The site on this BolA family protein from Neorickettsia posed a mixed chemical problem. Its helices place small hydrophobic side chains among charges of both signs, next to a strand with polar backbone groups. An antibody Fv covering such a surface has to compensate for the water it displaces from the polar atoms.

Target sequence: MPVEEKEITRLLLDAFPDVDPETDMHLVDTVGDKDHYLLKIRSTSFAGKSAVERHRLVVSALGEILKGRLHSISIETKVKS

Starting Fv: VH: QVQLQESGPGLVKPSETLSLTCTVSGFSISMDSWHWVRQAPGKGLEWLGVIIYTGDIDYNTPFTSRLTISVDTSKNQFSLKLSSVTAADTAVYYCARGIGFYLEHWGQGTLVTVSS VL: EIVLTQSPDFQSVTPKEKVTITCRASQSVSKNLHWYQQKPDQSPKLLIKHVSTLASGIPSRFSGSGSGTDFTLTINSLEAEDAATYYCQQDYGAQDTFGQGTKLEIK

All structures and outcomes here were computed, and none was measured. Binder residues carry H: (heavy chain) or L: (light chain), target residues have no prefix, and numbering is sequential along each chain. Each variant was built on the incumbent, the best design up to that point.

## Variant 1: H:F101E

At first pass, H:F101E seemed to hurt predicted binding. In CDR-H3, H:Phe101 had rested against the helical Val59, and the glutamate variant could not be placed reliably. Losing that hydrophobic contact was probably costly in this background.

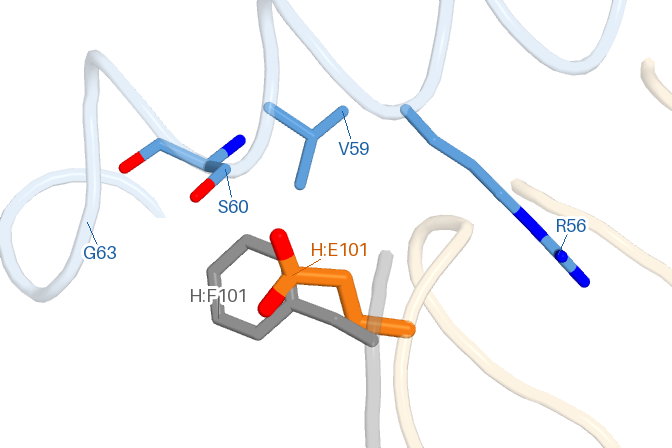
H:F101E with Arg56, Val59, Ser60 and Gly63, showing the old side chain in gray, the new in orange and target residues in blue. In every panel, a dashed line is a polar contact in that particular model; the description keeps to bonds found in a majority of the models.

## Variant 2: H:S33E

Given H:S33E, the Fv was expected to bind far worse. H:Ser33 in CDR-H1 had made no lasting target contact, and the mutant gave no dependable pose, so the contacts left the drop unexplained.

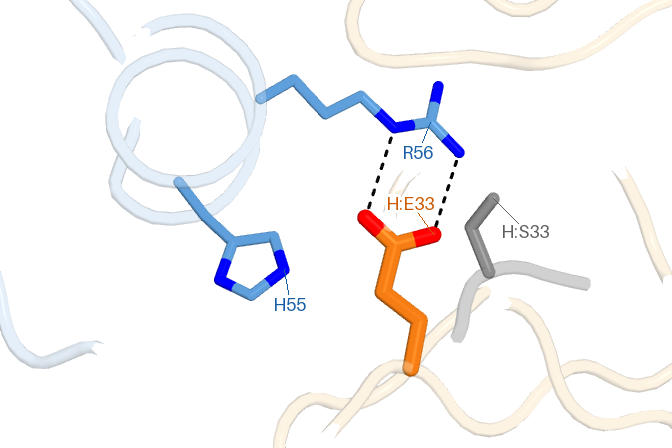
H:S33E with His55 and Arg56.

## Variant 3: H:D32S, H:S33E, H:Y53R, L:K49I

The mutant combining H:D32S, H:S33E, H:Y53R and L:K49I looked like an improvement in the prediction and became the incumbent. H:Glu33 lay against His55 and hydrogen-bonded to it. In CDR-H2, H:Arg53 kept the tyrosine's contact with His55 but bonded to the strand backbone at Ile73 instead of Ile75. H:Ser32 gave up a faint touch on Leu70, while the framework residue L:Ile49 met Lys67 as the lysine had.

Elsewhere, the L:Ala94 backbone gained a hydrogen bond to Arg56, and H:Asp58 left both its partner Ser50 and the like-charged Glu53. No single mutation could be credited, but the effect of H:S33E evidently depended on its surroundings.

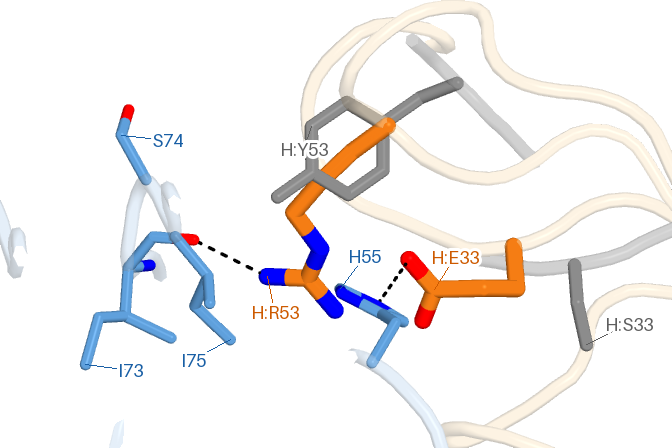
H:Y53R and H:S33E with His55, Ile73, Ser74 and Ile75.

## Variant 4: H:D58R

Next to the incumbent, H:D58R was predicted to bind worse. Both side chains at this CDR-H2 position leaned on Val52, so the contacts did not show why reversing the charge hurt.

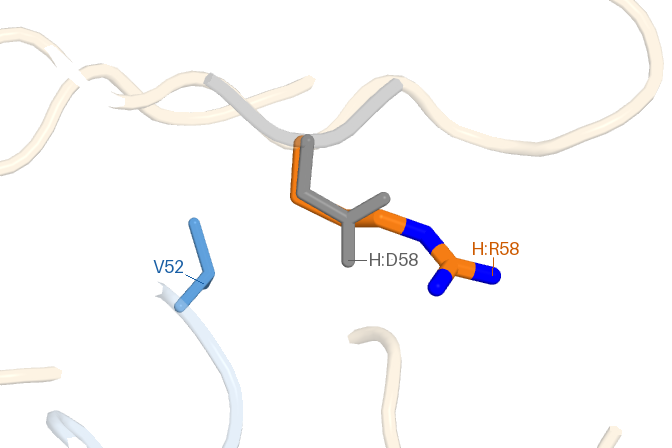
H:D58R with Val52.

## Variant 5: H:F101Q

H:F101Q seemed to hurt modelled binding badly. The ring had been nestled among Val52, His55, Arg56 and Val59, and no convincing complex emerged with glutamine. A flexible amide was probably a poor substitute for broad aromatic packing in this pose.

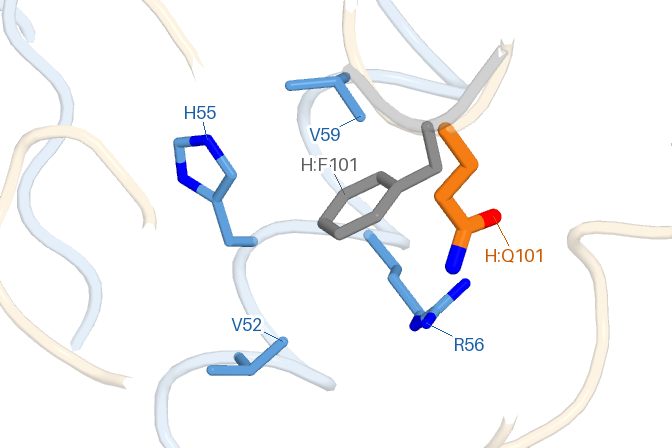
H:F101Q laid onto the earlier design's pose, with Val52, His55, Arg56 and Val59.

## Variant 6: H:D56V

With H:D56V, the Fv was expected to bind worse. H:Asp56 in CDR-H2 had touched Ala51, and valine reached Val52 as well. The added hydrophobic contact did not pay off, perhaps because this position suited aspartate's charge or shape.

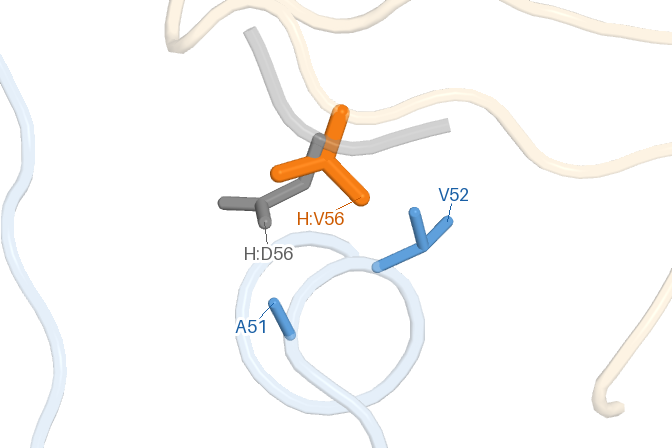
H:D56V with Ala51 and Val52.

## Variant 7: L:T53S

The L:T53S mutant looked like a wash in the prediction and was not kept. L:Thr53 in CDR-L2 had contacted Glu64 and hydrogen-bonded to it, whereas serine held no steady contact. That bond apparently contributed little, as is common when water can replace a partner.

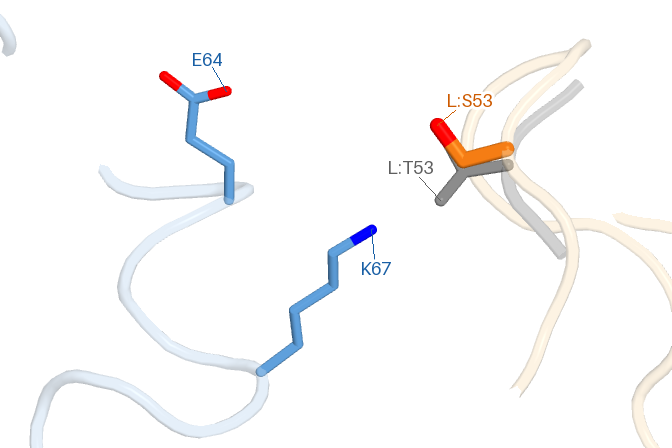
L:T53S with Glu64 and Lys67.

## Variant 8: H:E104D

Compared with the incumbent, H:E104D was predicted to bind better and was carried forward. H:Glu104 in CDR-H3 had only grazed Lys67, and the shorter aspartate had no regular target partner.

H:Asp58 regained its bond to Ser50 and its proximity to Glu53, and H:Ile99 met Gly68. Packing was lost between H:Arg53 and His55 and between L:Ile49 and Lys67. The benefit was probably indirect, perhaps through the seating of the loop.

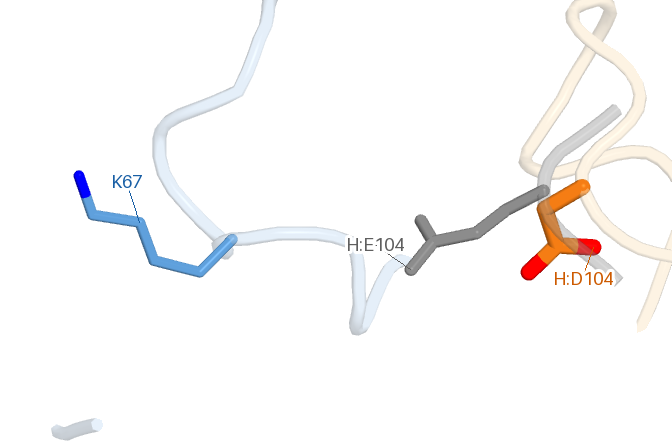
H:E104D with Lys67.

## Variant 9: H:S30I, H:S32A, H:R53Y, H:F101E

Together, H:S30I, H:S32A, H:R53Y and H:F101E seemed to help computed binding, and all were kept. The pose shifted, bringing more of CDR-H1 onto the strand. H:Ile30 covered Ile73 and Ser74 where serine had made no stable contact, and H:Met31 gained Ser72 and Ile73. H:Ala32 brushed His55. The restored H:Tyr53 exchanged arginine's bonds to the Leu70 and Ile73 backbone for one to the Ile75 backbone, and lay along His55, Ser74 and Ile75.

On the helix, H:Glu101 hydrogen-bonded to Ser60 in place of the ring's broad packing, and H:Glu33 reached Arg56. H:Ile99 lost Gly68, and H:Tyr102 lost Glu64. The new pose may explain why H:F101E was now tolerated, although no mutation's share was isolated.

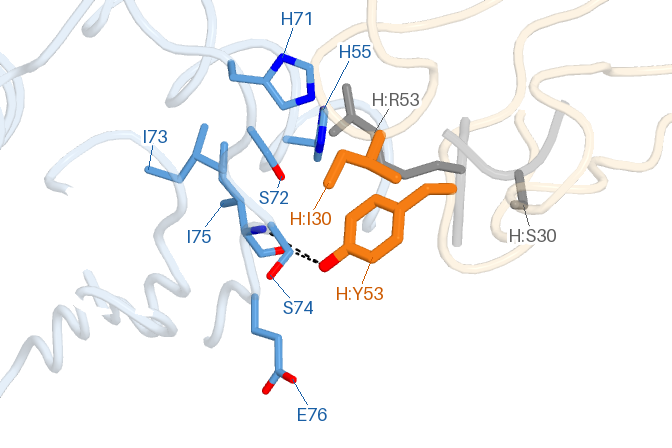
H:R53Y and H:S30I with His55 and the stretch from His71 to Glu76.

## Variant 10: H:Y102D

Given H:Y102D, the Fv was expected to bind about the same, so tyrosine stayed. A hydrogen bond from this CDR-H3 position to Lys67 became a salt bridge. The cost of desolvating the charges may have offset their attraction.

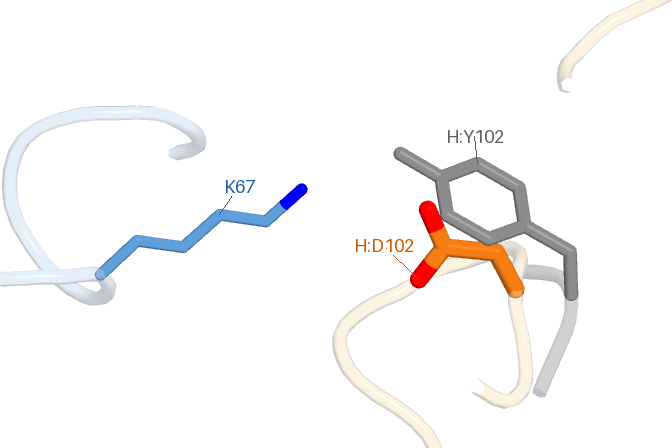
H:Y102D with Lys67.

## Variant 11: H:Y53W

The H:Y53W mutant looked neutral for predicted binding and was not adopted. Tryptophan traded His55 for Glu76 but preserved the packing against Ser74 and Ile75 and the bond to the Ile75 backbone. Either aromatic side chain apparently served the strand.

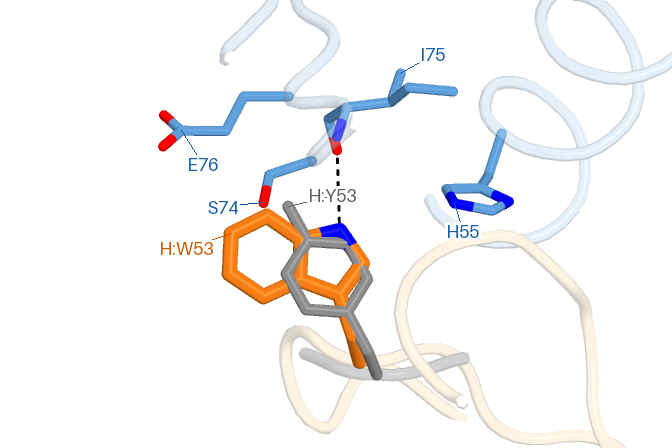
H:Y53W with His55, Ser74, Ile75 and Glu76.

## Variant 12: H:F27Y, H:I99F, H:D104G, L:A94V

Next to the incumbent, the variant with H:F27Y, H:I99F, H:D104G and L:A94V was predicted to bind far worse. H:Tyr27 turned a glancing contact with Leu66 into a hydrogen bond to its backbone. H:Phe99 retained Val59, Leu66 and Lys67, L:Val94 retained Glu53, and H:Gly104 lost only a marginal touch on Lys67. These small differences did not account for so large a drop; added bulk or a looser CDR-H3 may have contributed.

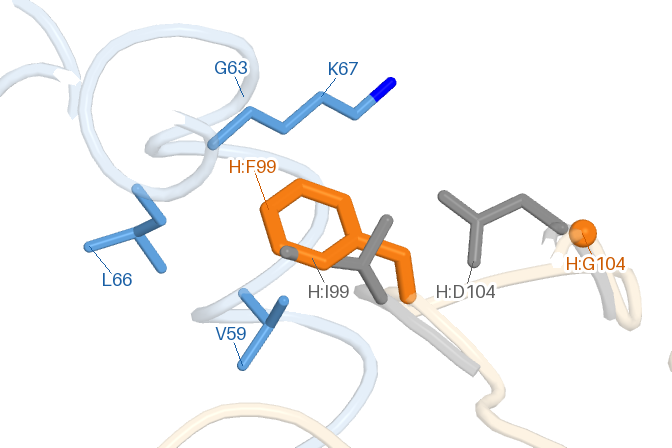
H:I99F and H:D104G with Val59, Gly63, Leu66 and Lys67.

## Variant 13: L:D91S

L:D91S seemed to help modelled binding and joined the incumbent. L:Asp91 in CDR-L3 had formed a salt bridge with Arg56, which serine scarcely reached. Contact with Val59 passed from H:Ile99 to H:Glu33. With L:Asp96 and H:Glu33 also beside Arg56, removing a carboxylate may have eased crowding of negative charge.

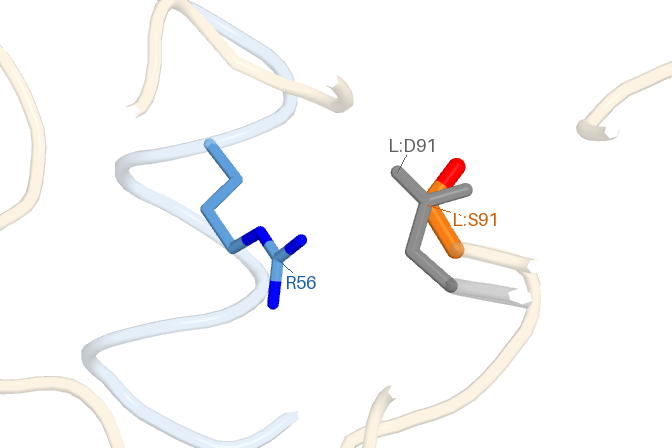
L:D91S with Arg56.

## Variant 14: H:M31E, H:E33Q, H:D56M, H:G100D

With H:M31E, H:E33Q, H:D56M and H:G100D, the Fv was expected to bind far worse, and its placement was uncertain. Previously, H:Met31 had spanned His71 to Ile73, H:Glu33 had bonded to His55, H:Asp56 had touched Ala51, and the H:Gly100 backbone had bonded to Arg56. Strand and helix contacts were put at risk together, so the cause could not be assigned.

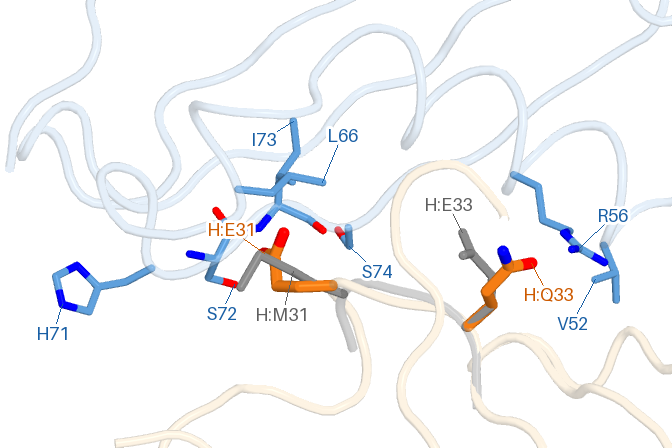
H:M31E and H:E33Q laid onto the earlier design's pose, with Val52, Arg56, Leu66 and His71 to Ser74.

## Variant 15: H:I52F

The H:I52F mutant looked like a large step backward in the prediction. H:Ile52 in CDR-H2 had fitted against Val52 and His55, and phenylalanine yielded no trustworthy pose. The rigid ring was probably too large for that space on the helix.

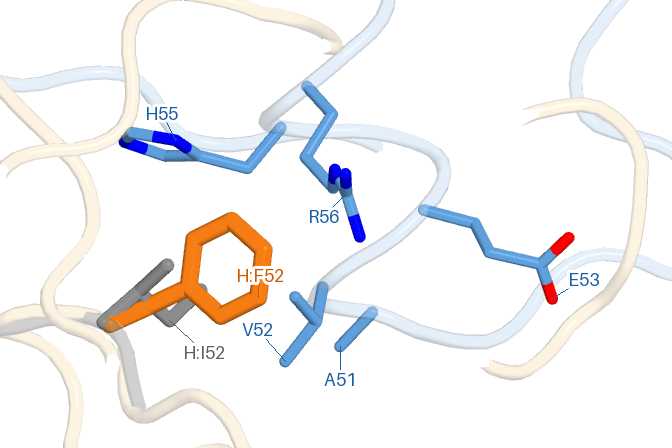
H:I52F laid onto the earlier design's pose, with Ala51, Val52, Glu53, His55 and Arg56.

## Variant 16: H:H35V, H:D56S, H:D58L, L:A94G

Against the incumbent, the combination of H:H35V, H:D56S, H:D58L and L:A94G was predicted to bind worse. H:Leu58 stayed on Val52 and removed the like charge near Glu53, but forfeited the Ser50 bond. H:Ser56 and L:Gly94 only skimmed Ala51 and Glu53, where their predecessors had packed, and H:Val35 lost a slight contact with Arg56.

His55 bonded to the H:Ala32 backbone instead of H:Glu33, and H:Tyr53 shifted its packing from Ile75 to His55. Several modest losses may have added up.

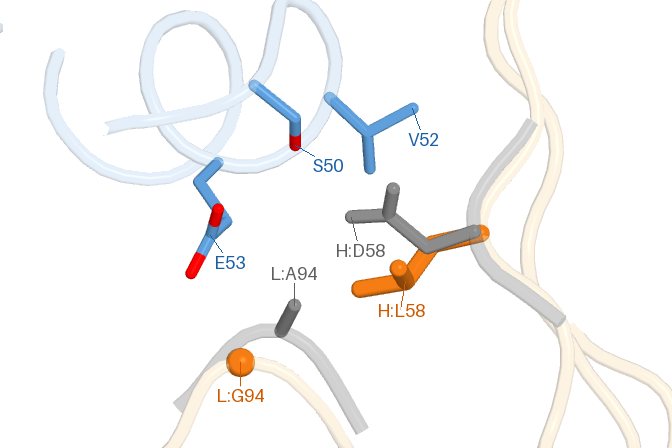
H:D58L and L:A94G with Ser50, Val52 and Glu53.

## Variant 17: H:I30T, H:E33S, H:Y53H, H:G100L

H:I30T, H:E33S, H:Y53H and H:G100L together seemed to hurt computed binding severely, leaving no reliable pose. H:Ile30 and H:Tyr53 had held the strand, while H:Glu33 and H:Gly100 had engaged His55 and Arg56. The smaller side chains may have left gaps, and leucine may have distorted the loop at the former glycine.

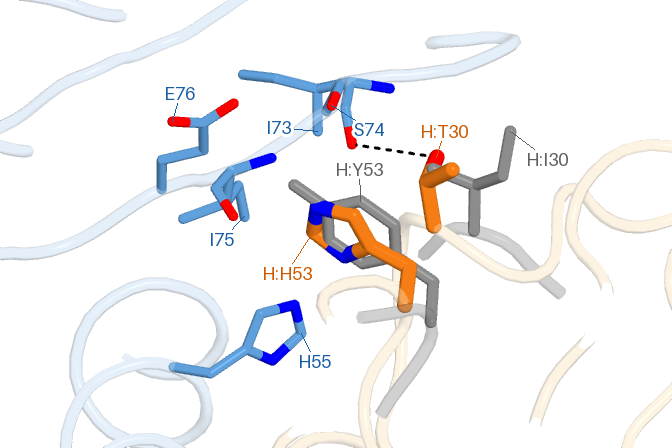
H:Y53H and H:I30T with His55 and Ile73 to Glu76.

## The final design and what the target favored

Variant 13 was the best overall and was predicted to bind far better than the start, with a confidently modelled interface. Its net mutations were H:S30I, H:D32A, H:S33E, H:F101E, H:E104D, L:K49I and L:D91S.

Final Fv: VH: QVQLQESGPGLVKPSETLSLTCTVSGFSIIMAEWHWVRQAPGKGLEWLGVIIYTGDIDYNTPFTSRLTISVDTSKNQFSLKLSSVTAADTAVYYCARGIGEYLDHWGQGTLVTVSS VL: EIVLTQSPDFQSVTPKEKVTITCRASQSVSKNLHWYQQKPDQSPKLLIIHVSTLASGIPSRFSGSGSGTDFTLTINSLEAEDAATYYCQQSYGAQDTFGQGTKLEIK

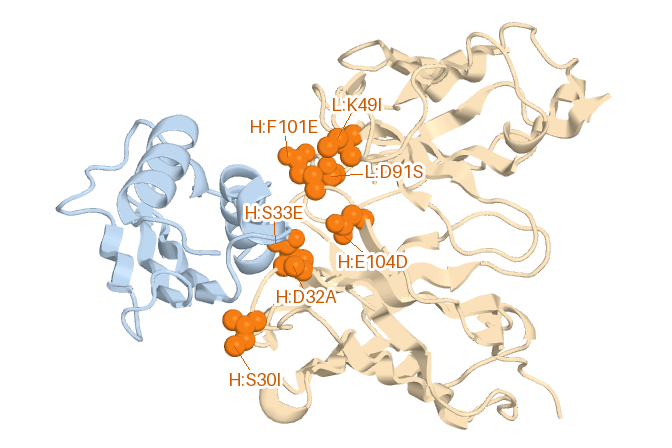
The final complex, with the target in pale blue, the binder in pale orange and side chains that differ from the start as orange spheres.

Along the strand, the predictions favored a design with hydrophobic H:Ile30 and H:Met31, plus tyrosine or tryptophan at H:53 bonding to the Ile75 backbone. Over Val52, it carried aliphatic H:Val50 and H:Ile52. Polar links surrounded these: H:Glu33 to His55, H:Asp58 to Ser50, H:Glu101 to Ser60, and both L:Asp96 and the H:Gly100 backbone to Arg56. The glutamates were favored only alongside other mutations. Aspartate was preferred to glutamate at H:104, while Lys67 accepted tyrosine or aspartate at H:102.

The predictions argued against phenylalanine at H:52, valine at H:56, arginine at H:58, an extra acid at L:91, and replacing H:Phe101 with a polar residue without supporting changes.